The target is a CooT family nickel-binding protein from Chloroflexota, possibly a single domain of it, and the binder is a nanobody of 121 residues.

Target sequence: MCQAKILLQRDGGREVWMEDVTHLRVEGDVIWLTRLFESPTTVQARILEADFLEHTVLLIPINNEDEVHG

Starting nanobody: QVQLVESGGGLVQAGGSLRLSCAASGYTSSIYSVGWFRQAPGKEREGVAAMFIGSGSPLYADSVKGRFTISRDKGKNTVYLQMDSLKPEDTATYYCAAWLRDYRGKPYRQWGQGTQVTVSS

Backbone model:
Amino acid sequence: MCQAKILLQRDGGREVWMEDVTHLRVEGDVIWLTRLFESPTTVQARILEADFLEHTVLLIPINNEDEVHG
Amino acid sequence: QVQLVESGGGLVQAGGSLRLSCAASGYTSSIYSVGWFRQAPGKEREGVAAMFIGSGSPLYADSVKGRFTISRDKGKNTVYLQMDSLKPEDTATYYCAAWLRDYRGKPYRQWGQGTQVTVSS
Repeated sequence: MCQAKILLQRDGGREVWMEDVTHLRVEGDVIWLTRLFESPTTVQARILEADFLEHTVLLIPINNEDEVHG
Repeated sequence: QVQLVESGGGLVQAGGSLRLSCAASGYTSSIYSVGWFRQAPGKEREGVAAMFIGSGSPLYADSVKGRFTISRDKGKNTVYLQMDSLKPEDTATYYCAAWLRDYRGKPYRQWGQGTQVTVSS
């Protein structure tokens, strides 16, 4: 069972934001993230790094001021 | 707008099989994923199986792995749930659900009406 951790790049470094992510889809500047049978979460971000050995995806928020849609 | 219609439920003996269908109509290009949920009386609705439309990748709850299979008709907007080796504990109302994109790209969920599956011992 392959599940990913989603990290957010912040001013103070990287933090684990979501775990057990089973699906990630990029649609322009919006990333859709889905955990098993849960409502998708959306975030305005870009992918900086995906590490397939560690099962991690590092995102940098584009518009981190107001809201994450999800 | 998307409409979801389930079919294929019924009464079956333990060890038997049923195939559920979820036909989607309307603005189906907005569908991100389709899934099956079930709810038994007095219990919370739980996820059973899901499929992401882009990749076609399936997901299953542990309780149904190896017994249930989600699949999609390549030419149509229909998702199936093949249920084999049915057990009395599979008795529930089964709902098709889809996650869709609204005009802003925000997810929203659409439910079907549900179809009853009853497994007798």

The site spans the target's strand residues T22, H23, R25, E27, W32, T34 and T42 and its loop residues M1, L36 to P40, E67 and H69. Numbering is sequential along each chain, not by an antibody scheme, and all mutations are in the binder. Nothing here is measured: the structures are predicted, and each outcome is inferred from how a model rates the interface.

## Trial 1: position 32

Binder Y32, in CDR1, hydrogen-bonds to target H23 and T34 and lies against H23, R25, W32 and P40. What does Y32->F do?

It scores below the starting design, which is kept. The model cannot place the variant reliably, but phenylalanine lacks only the hydroxyl, suggesting that this group's hydrogen bonding matters.

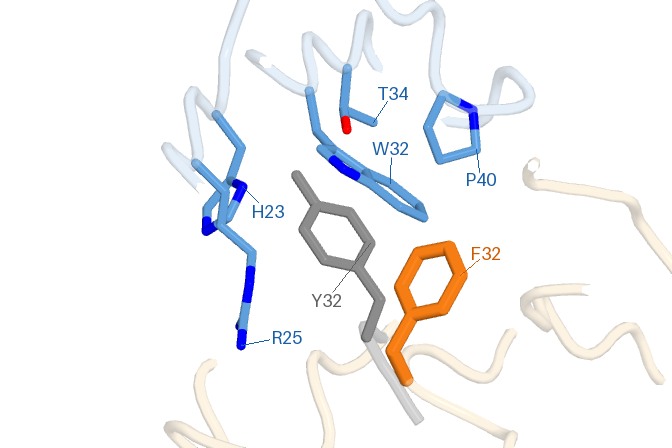
Y32->F near target H23, R25, W32, T34 and P40, with the old side chain gray, the new one orange and target residues blue. These views use one predicted model apiece and draw its polar contacts as dashes; the description keeps to bonds found in a majority of the models.

## Trial 2: position 59

Binder L59, in CDR2, rests against target T22 and L36. How does L59->V fare?

Predicted affinity increases, making this the best design so far. Valine still meets target L36 but no longer T22. Leucine may fit awkwardly beside the polar threonine, though the contacts alone do not explain the gain.

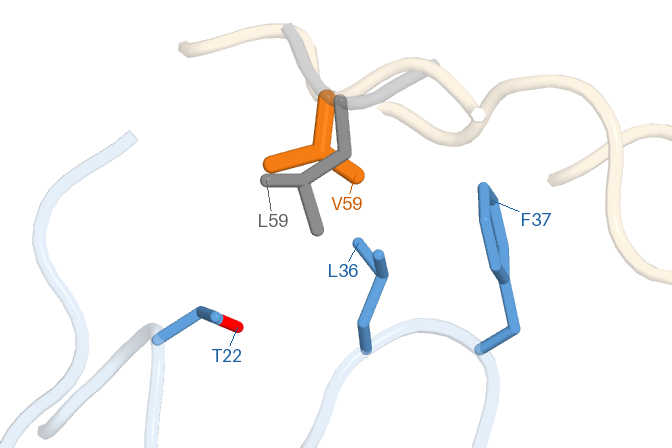
L59->V with target T22, L36 and F37.

## Trial 3: positions 32 and 52

Binder Y32 now hydrogen-bonds to target H23 and touches R25, W32 and P40, while F52 in CDR2 covers target H23 and T34. What follows from Y32->N with F52->Y?

The pair scores far below the best design so far, and its placement is uncertain. Asparagine probably cannot replace the ring's broad surface, but the added hydroxyl at 52 could also contribute.

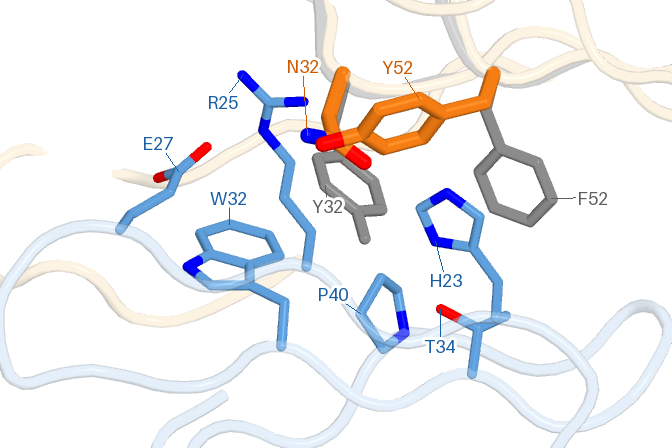
Y32->N and F52->Y, laid onto the earlier pose, with target H23, R25, W32 and T34.

## Trial 4: position 32

What happens with Y32->V alone, at the residue that bonds to target H23 and lies against R25, W32 and P40?

The mutation is predicted to be severely damaging and is dropped. No dependable pose emerges. Valine has neither ring nor hydroxyl, so it presumably gives up both packing and hydrogen bonding.

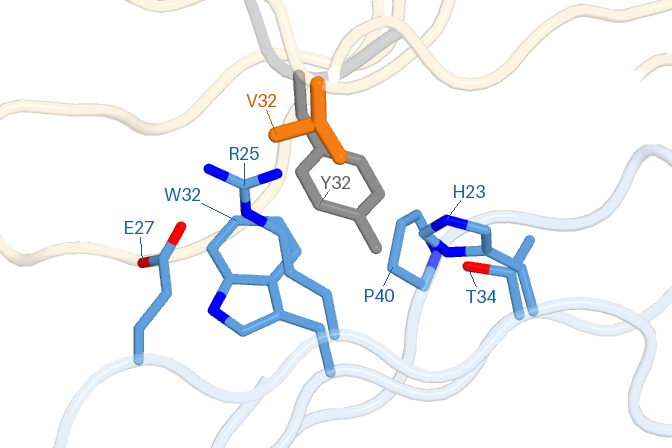
Y32->V with target H23, R25, W32 and P40.

## Trial 5: positions 105 and 107

In CDR3, binder G105 grazes target W32, and P107 nestles against target W32, P40 and T42. How does the model rate G105->I with P107->F?

It finds the variant much less likely to bind, with no settled pose. Glycine and proline both shape loops, so either replacement could distort CDR3.

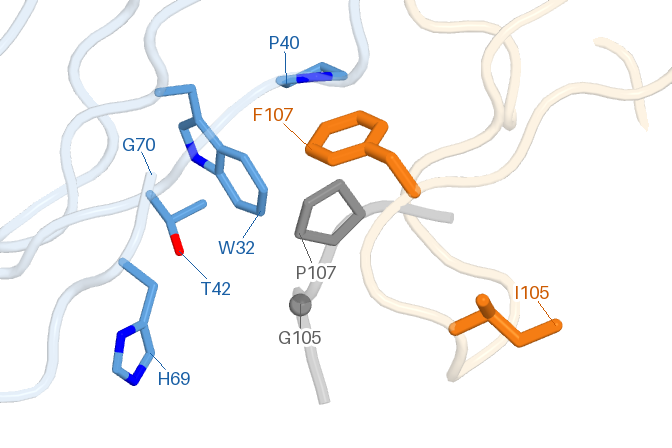
G105->I and P107->F with target W32, P40 and T42.

## Trial 6: position 52

Binder F52 lies over target H23 and T34. What is the effect of F52->A?

Predicted affinity decreases sharply, and the mutation is discarded. The pose is too uncertain to read, but a methyl group probably leaves bare the strand surface that the ring covered.

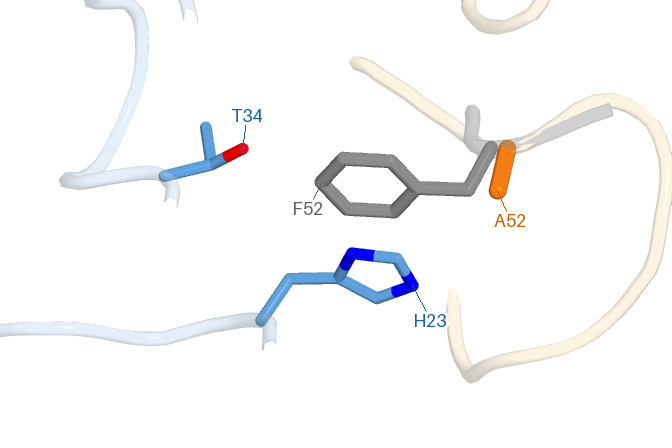
F52->A, laid onto the earlier pose, with target H23 and T34.

## Trial 7: positions 50 and 55

In CDR2, binder A50 contacts target F37, and S55 just brushes target H23. What comes of A50->L with S55->Q?

The variant scores far below the best design so far and cannot be positioned with confidence. Either longer side chain might crowd the interface, and their effects cannot be separated.

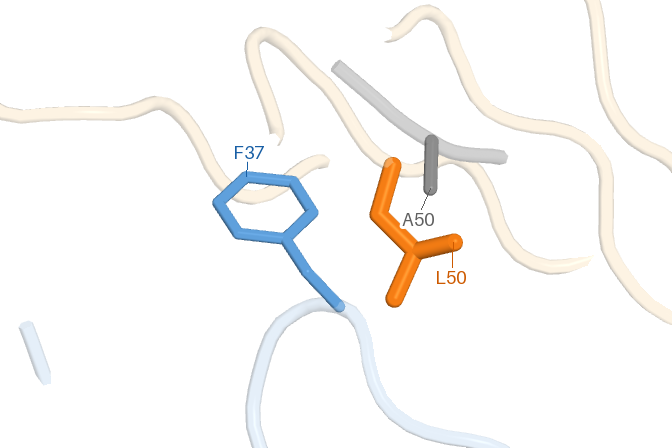
A50->L with target F37.

## Trial 8: position 107

Binder P107 sits against target W32, P40 and T42. How does P107->N compare?

By the model, binding is much less likely, so proline stays. There is no trustworthy pose, but a polar amide probably suits this largely nonpolar patch poorly, and the loop loses proline's rigidity.

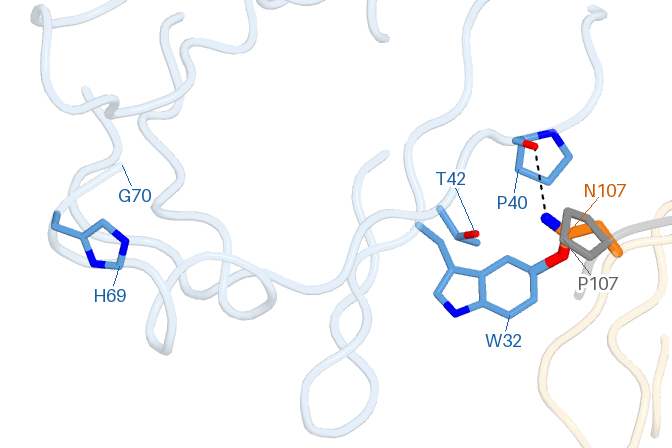
P107->N with target W32, P40 and T42.

## Trial 9: positions 50 and 59

Binder A50 touches target F37, and V59 touches target L36. What do A50->I and V59->E do together?

They are predicted to be advantageous, and both enter the best design so far. Isoleucine offers target F37 more nonpolar surface, while glutamate keeps the L36 contact and hydrogen-bonds to target T22. Either could account for the gain. Given trial 7, position 50 can take a larger residue, although its shape or the accompanying mutation may matter.

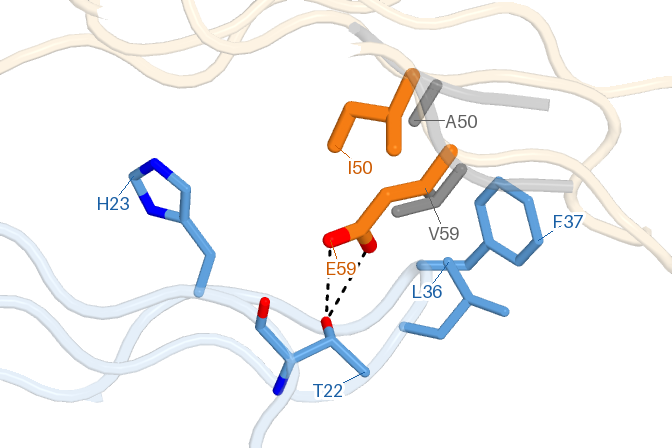
A50->I and V59->E with target T22, L36 and F37.

## Trial 10: positions 32 and 106

Binder Y32 bonds to target H23 and meets R25, W32 and P40, while K106 in CDR3 lies against target H69 and hydrogen-bonds to it. What results from Y32->V with K106->R?

Predicted affinity decreases, and neither is kept. Valine reaches only target W32, and arginine leaves H69 to skim W32. Binder R101 gains packing with target E27, but hydrogen bonds from binder E59 to target T22 and binder W99 to target S39 disappear. Trial 4 makes valine a likely cause, without clearing arginine.

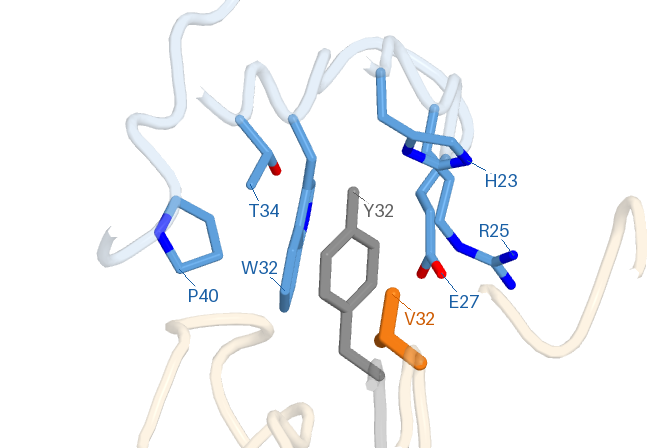
Y32->V with target H23, R25, W32 and P40.

## Trial 11: positions 29 and 99

Binder S29, in CDR1, has no lasting target contact. W99, in CDR3, lies along target E38, S39 and P40 and hydrogen-bonds to S39. How do S29->D and W99->D fare?

The pair scores above its parent and becomes the best design so far. D29 stays off the target and D99 touches only target P40, but binder R109 now hydrogen-bonds to the backbone of target F37 and E38. Removing the bulky tryptophan may let that arginine reach the loop, though neither mutation is tested alone.

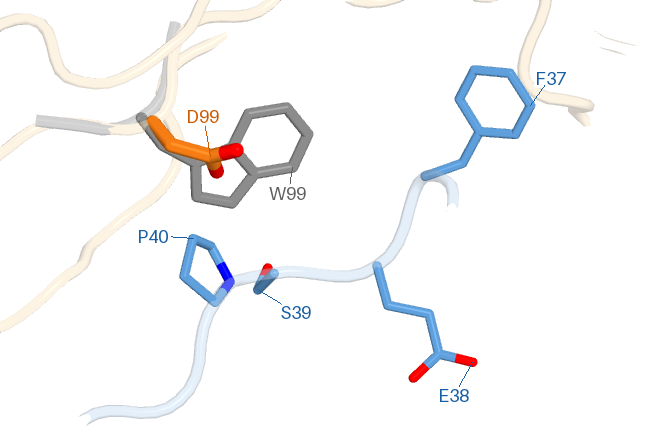
W99->D with target F37, E38, S39 and P40.

## Trial 12: position 107

Binder P107 still contacts target W32, P40 and T42. What does P107->F do by itself?

It is predicted to be strongly damaging and is rejected. Phenylalanine touches the same residues, and binder Y32 and D99 gain hydrogen bonds to target T34 and S39. However, binder R101 loses its salt bridge to target E27, and R109 its bond to the target E38 backbone. The larger ring probably shifts CDR3, which could also explain trial 5.

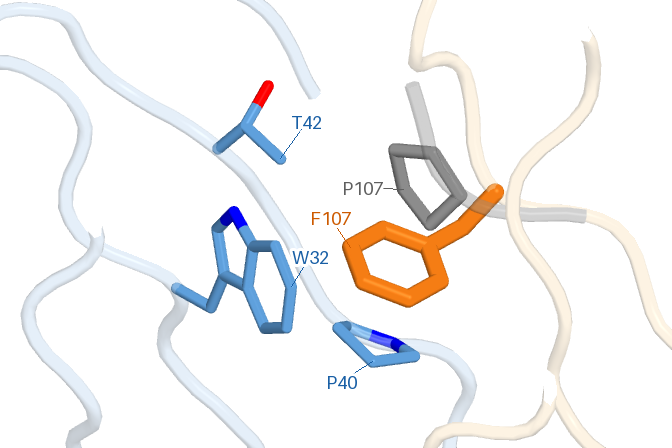
P107->F with target W32, P40 and T42.

## Trial 13: positions 101 and 109

Binder R101 forms a salt bridge with target E27 and leans on W32, close to the like-charged R25. Binder R109 bonds to the backbone of target F37 and E38. What happens with R101->I and R109->L?

Predicted affinity decreases steeply, so both arginines remain. Isoleucine keeps only target W32, and leucine hardly reaches target S39. The lost polar links apparently outweigh both relief from repulsion and new bonds from binder Y32 and D99 to target T34 and S39. Each arginine's share is unknown.

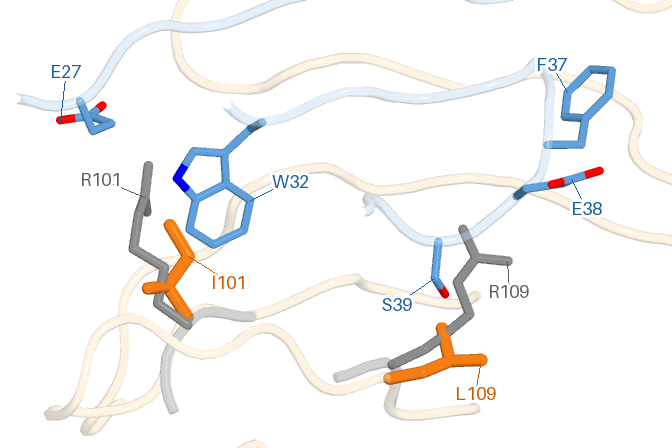
R101->I and R109->L with target E27, W32, F37, E38 and S39.

## Trial 14: positions 55 and 107

Binder S55 lightly touches target H23 and R25, and P107 meets target W32, P40 and T42. How does the model judge S55->Y with P107->V?

The variant is less likely to bind, by the model, and is set aside. Binder Y55 and I53 gain backbone hydrogen bonds with target H23 and R25 respectively, and Y32 bonds to target T34, but valine loses target T42. Losing proline's fit may outweigh these additions, although tyrosine's part is unresolved.

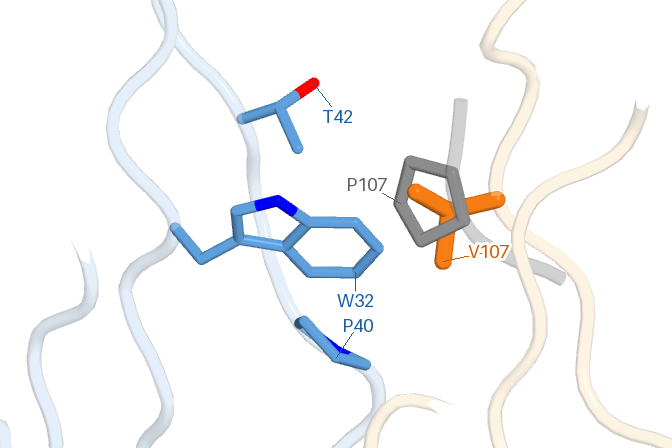
P107->V with target W32, P40 and T42.

## Trial 15: positions 104 and 107

Binder R104, in CDR3, makes no steady contact, whereas P107 rests on target W32, P40 and T42. What is the outcome of R104->Y with P107->F?

It scores far below the best design so far. Y104 also stays clear of the target, and F107 keeps proline's partners. Much as in trial 12, binder Y32 and D99 gain hydrogen bonds while R109 loses its bond to target E38, so phenylalanine is the likely cause.

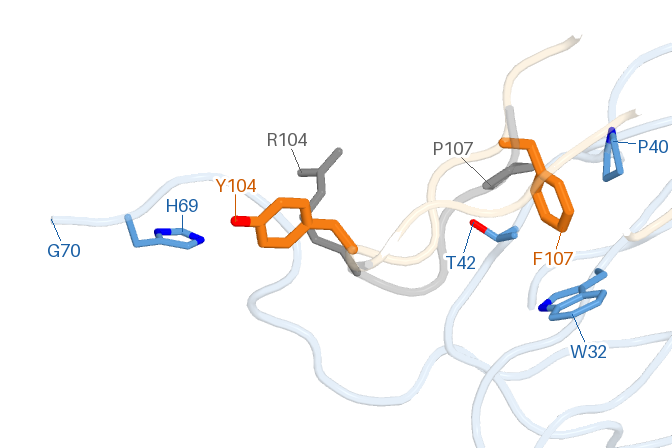
R104->Y and P107->F with target W32, P40 and T42.

## Trial 16: positions 32 and 59

Binder Y32 bonds to target H23 and contacts R25, W32 and P40, while E59 bonds to target T22 and contacts L36. What do Y32->F and E59->Y bring?

The combination is predicted to be damaging and is not adopted. F32 lies against target H23, R25, W32 and P40, and Y59 against target L36, but neither hydrogen bond survives. In line with trial 1, packing alone seems insufficient at position 32; the effect at 59 is not isolated.

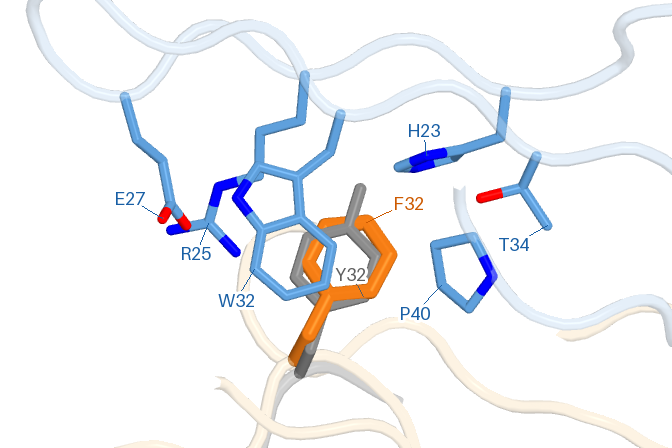
Y32->F with target H23, R25, W32 and P40.

## Trial 17: positions 52 and 106

Binder F52 covers target H23 and T34, and K106 hydrogen-bonds to target H69. How do F52->T and K106->H compare?

Predicted affinity decreases greatly, and both are dropped. Threonine touches only target H23, histidine finds no steady partner, and binder E59 loses its bond to target T22. Trial 6 points toward the missing ring, though lysine's longer reach may matter too.

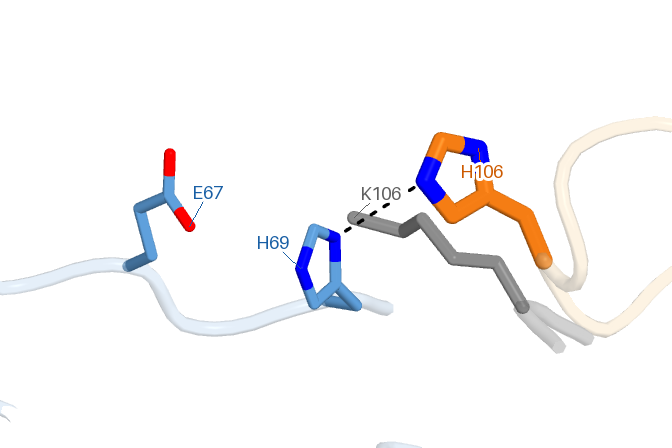
K106->H with target E67 and H69.

## The best design overall

The design from trial 11 is the best, carrying S29->D, A50->I, L59->E (by way of valine) and W99->D. It scores far above the start, although its predicted interface is only moderately confident.

Final sequence: QVQLVESGGGLVQAGGSLRLSCAASGYTDSIYSVGWFRQAPGKEREGVAIMFIGSGSPEYADSVKGRFTISRDKGKNTVYLQMDSLKPEDTATYYCAADLRDYRGKPYRQWGQGTQVTVSS

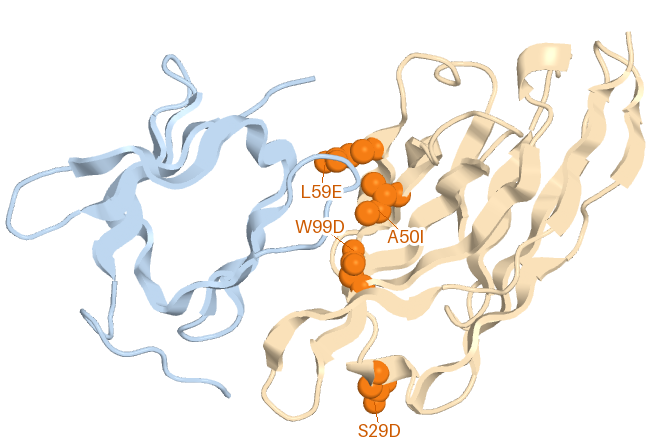
The final complex, with the target pale blue, the binder pale orange and side chains that differ from the start as orange spheres.

## What this target wants

On the target's strands, the predictions favor tyrosine at binder position 32, with a ring for target R25, W32 and P40 and a hydroxyl for H23. They also favor phenylalanine at 52 over target H23 and T34, and compact, rigid proline at 107 against target W32, P40 and T42.

In the best model, target F37 meets a nonpolar group of binder F37, I50 and A61. Binder E59 bonds to target T22 beside L36, and long basic side chains supply further polar links: R101 to target E27, K106 to target H69, and R109 to the backbone of target F37 and E38, perhaps helped by the small D99. Support for these choices comes from contacts and paired mutations, so it is less certain.

The predictions argue against losing the hydroxyl or ring at 32, shrinking 52, replacing proline 107, or making both arginines 101 and 109 nonpolar. New contacts elsewhere do not make up for such changes in these trials.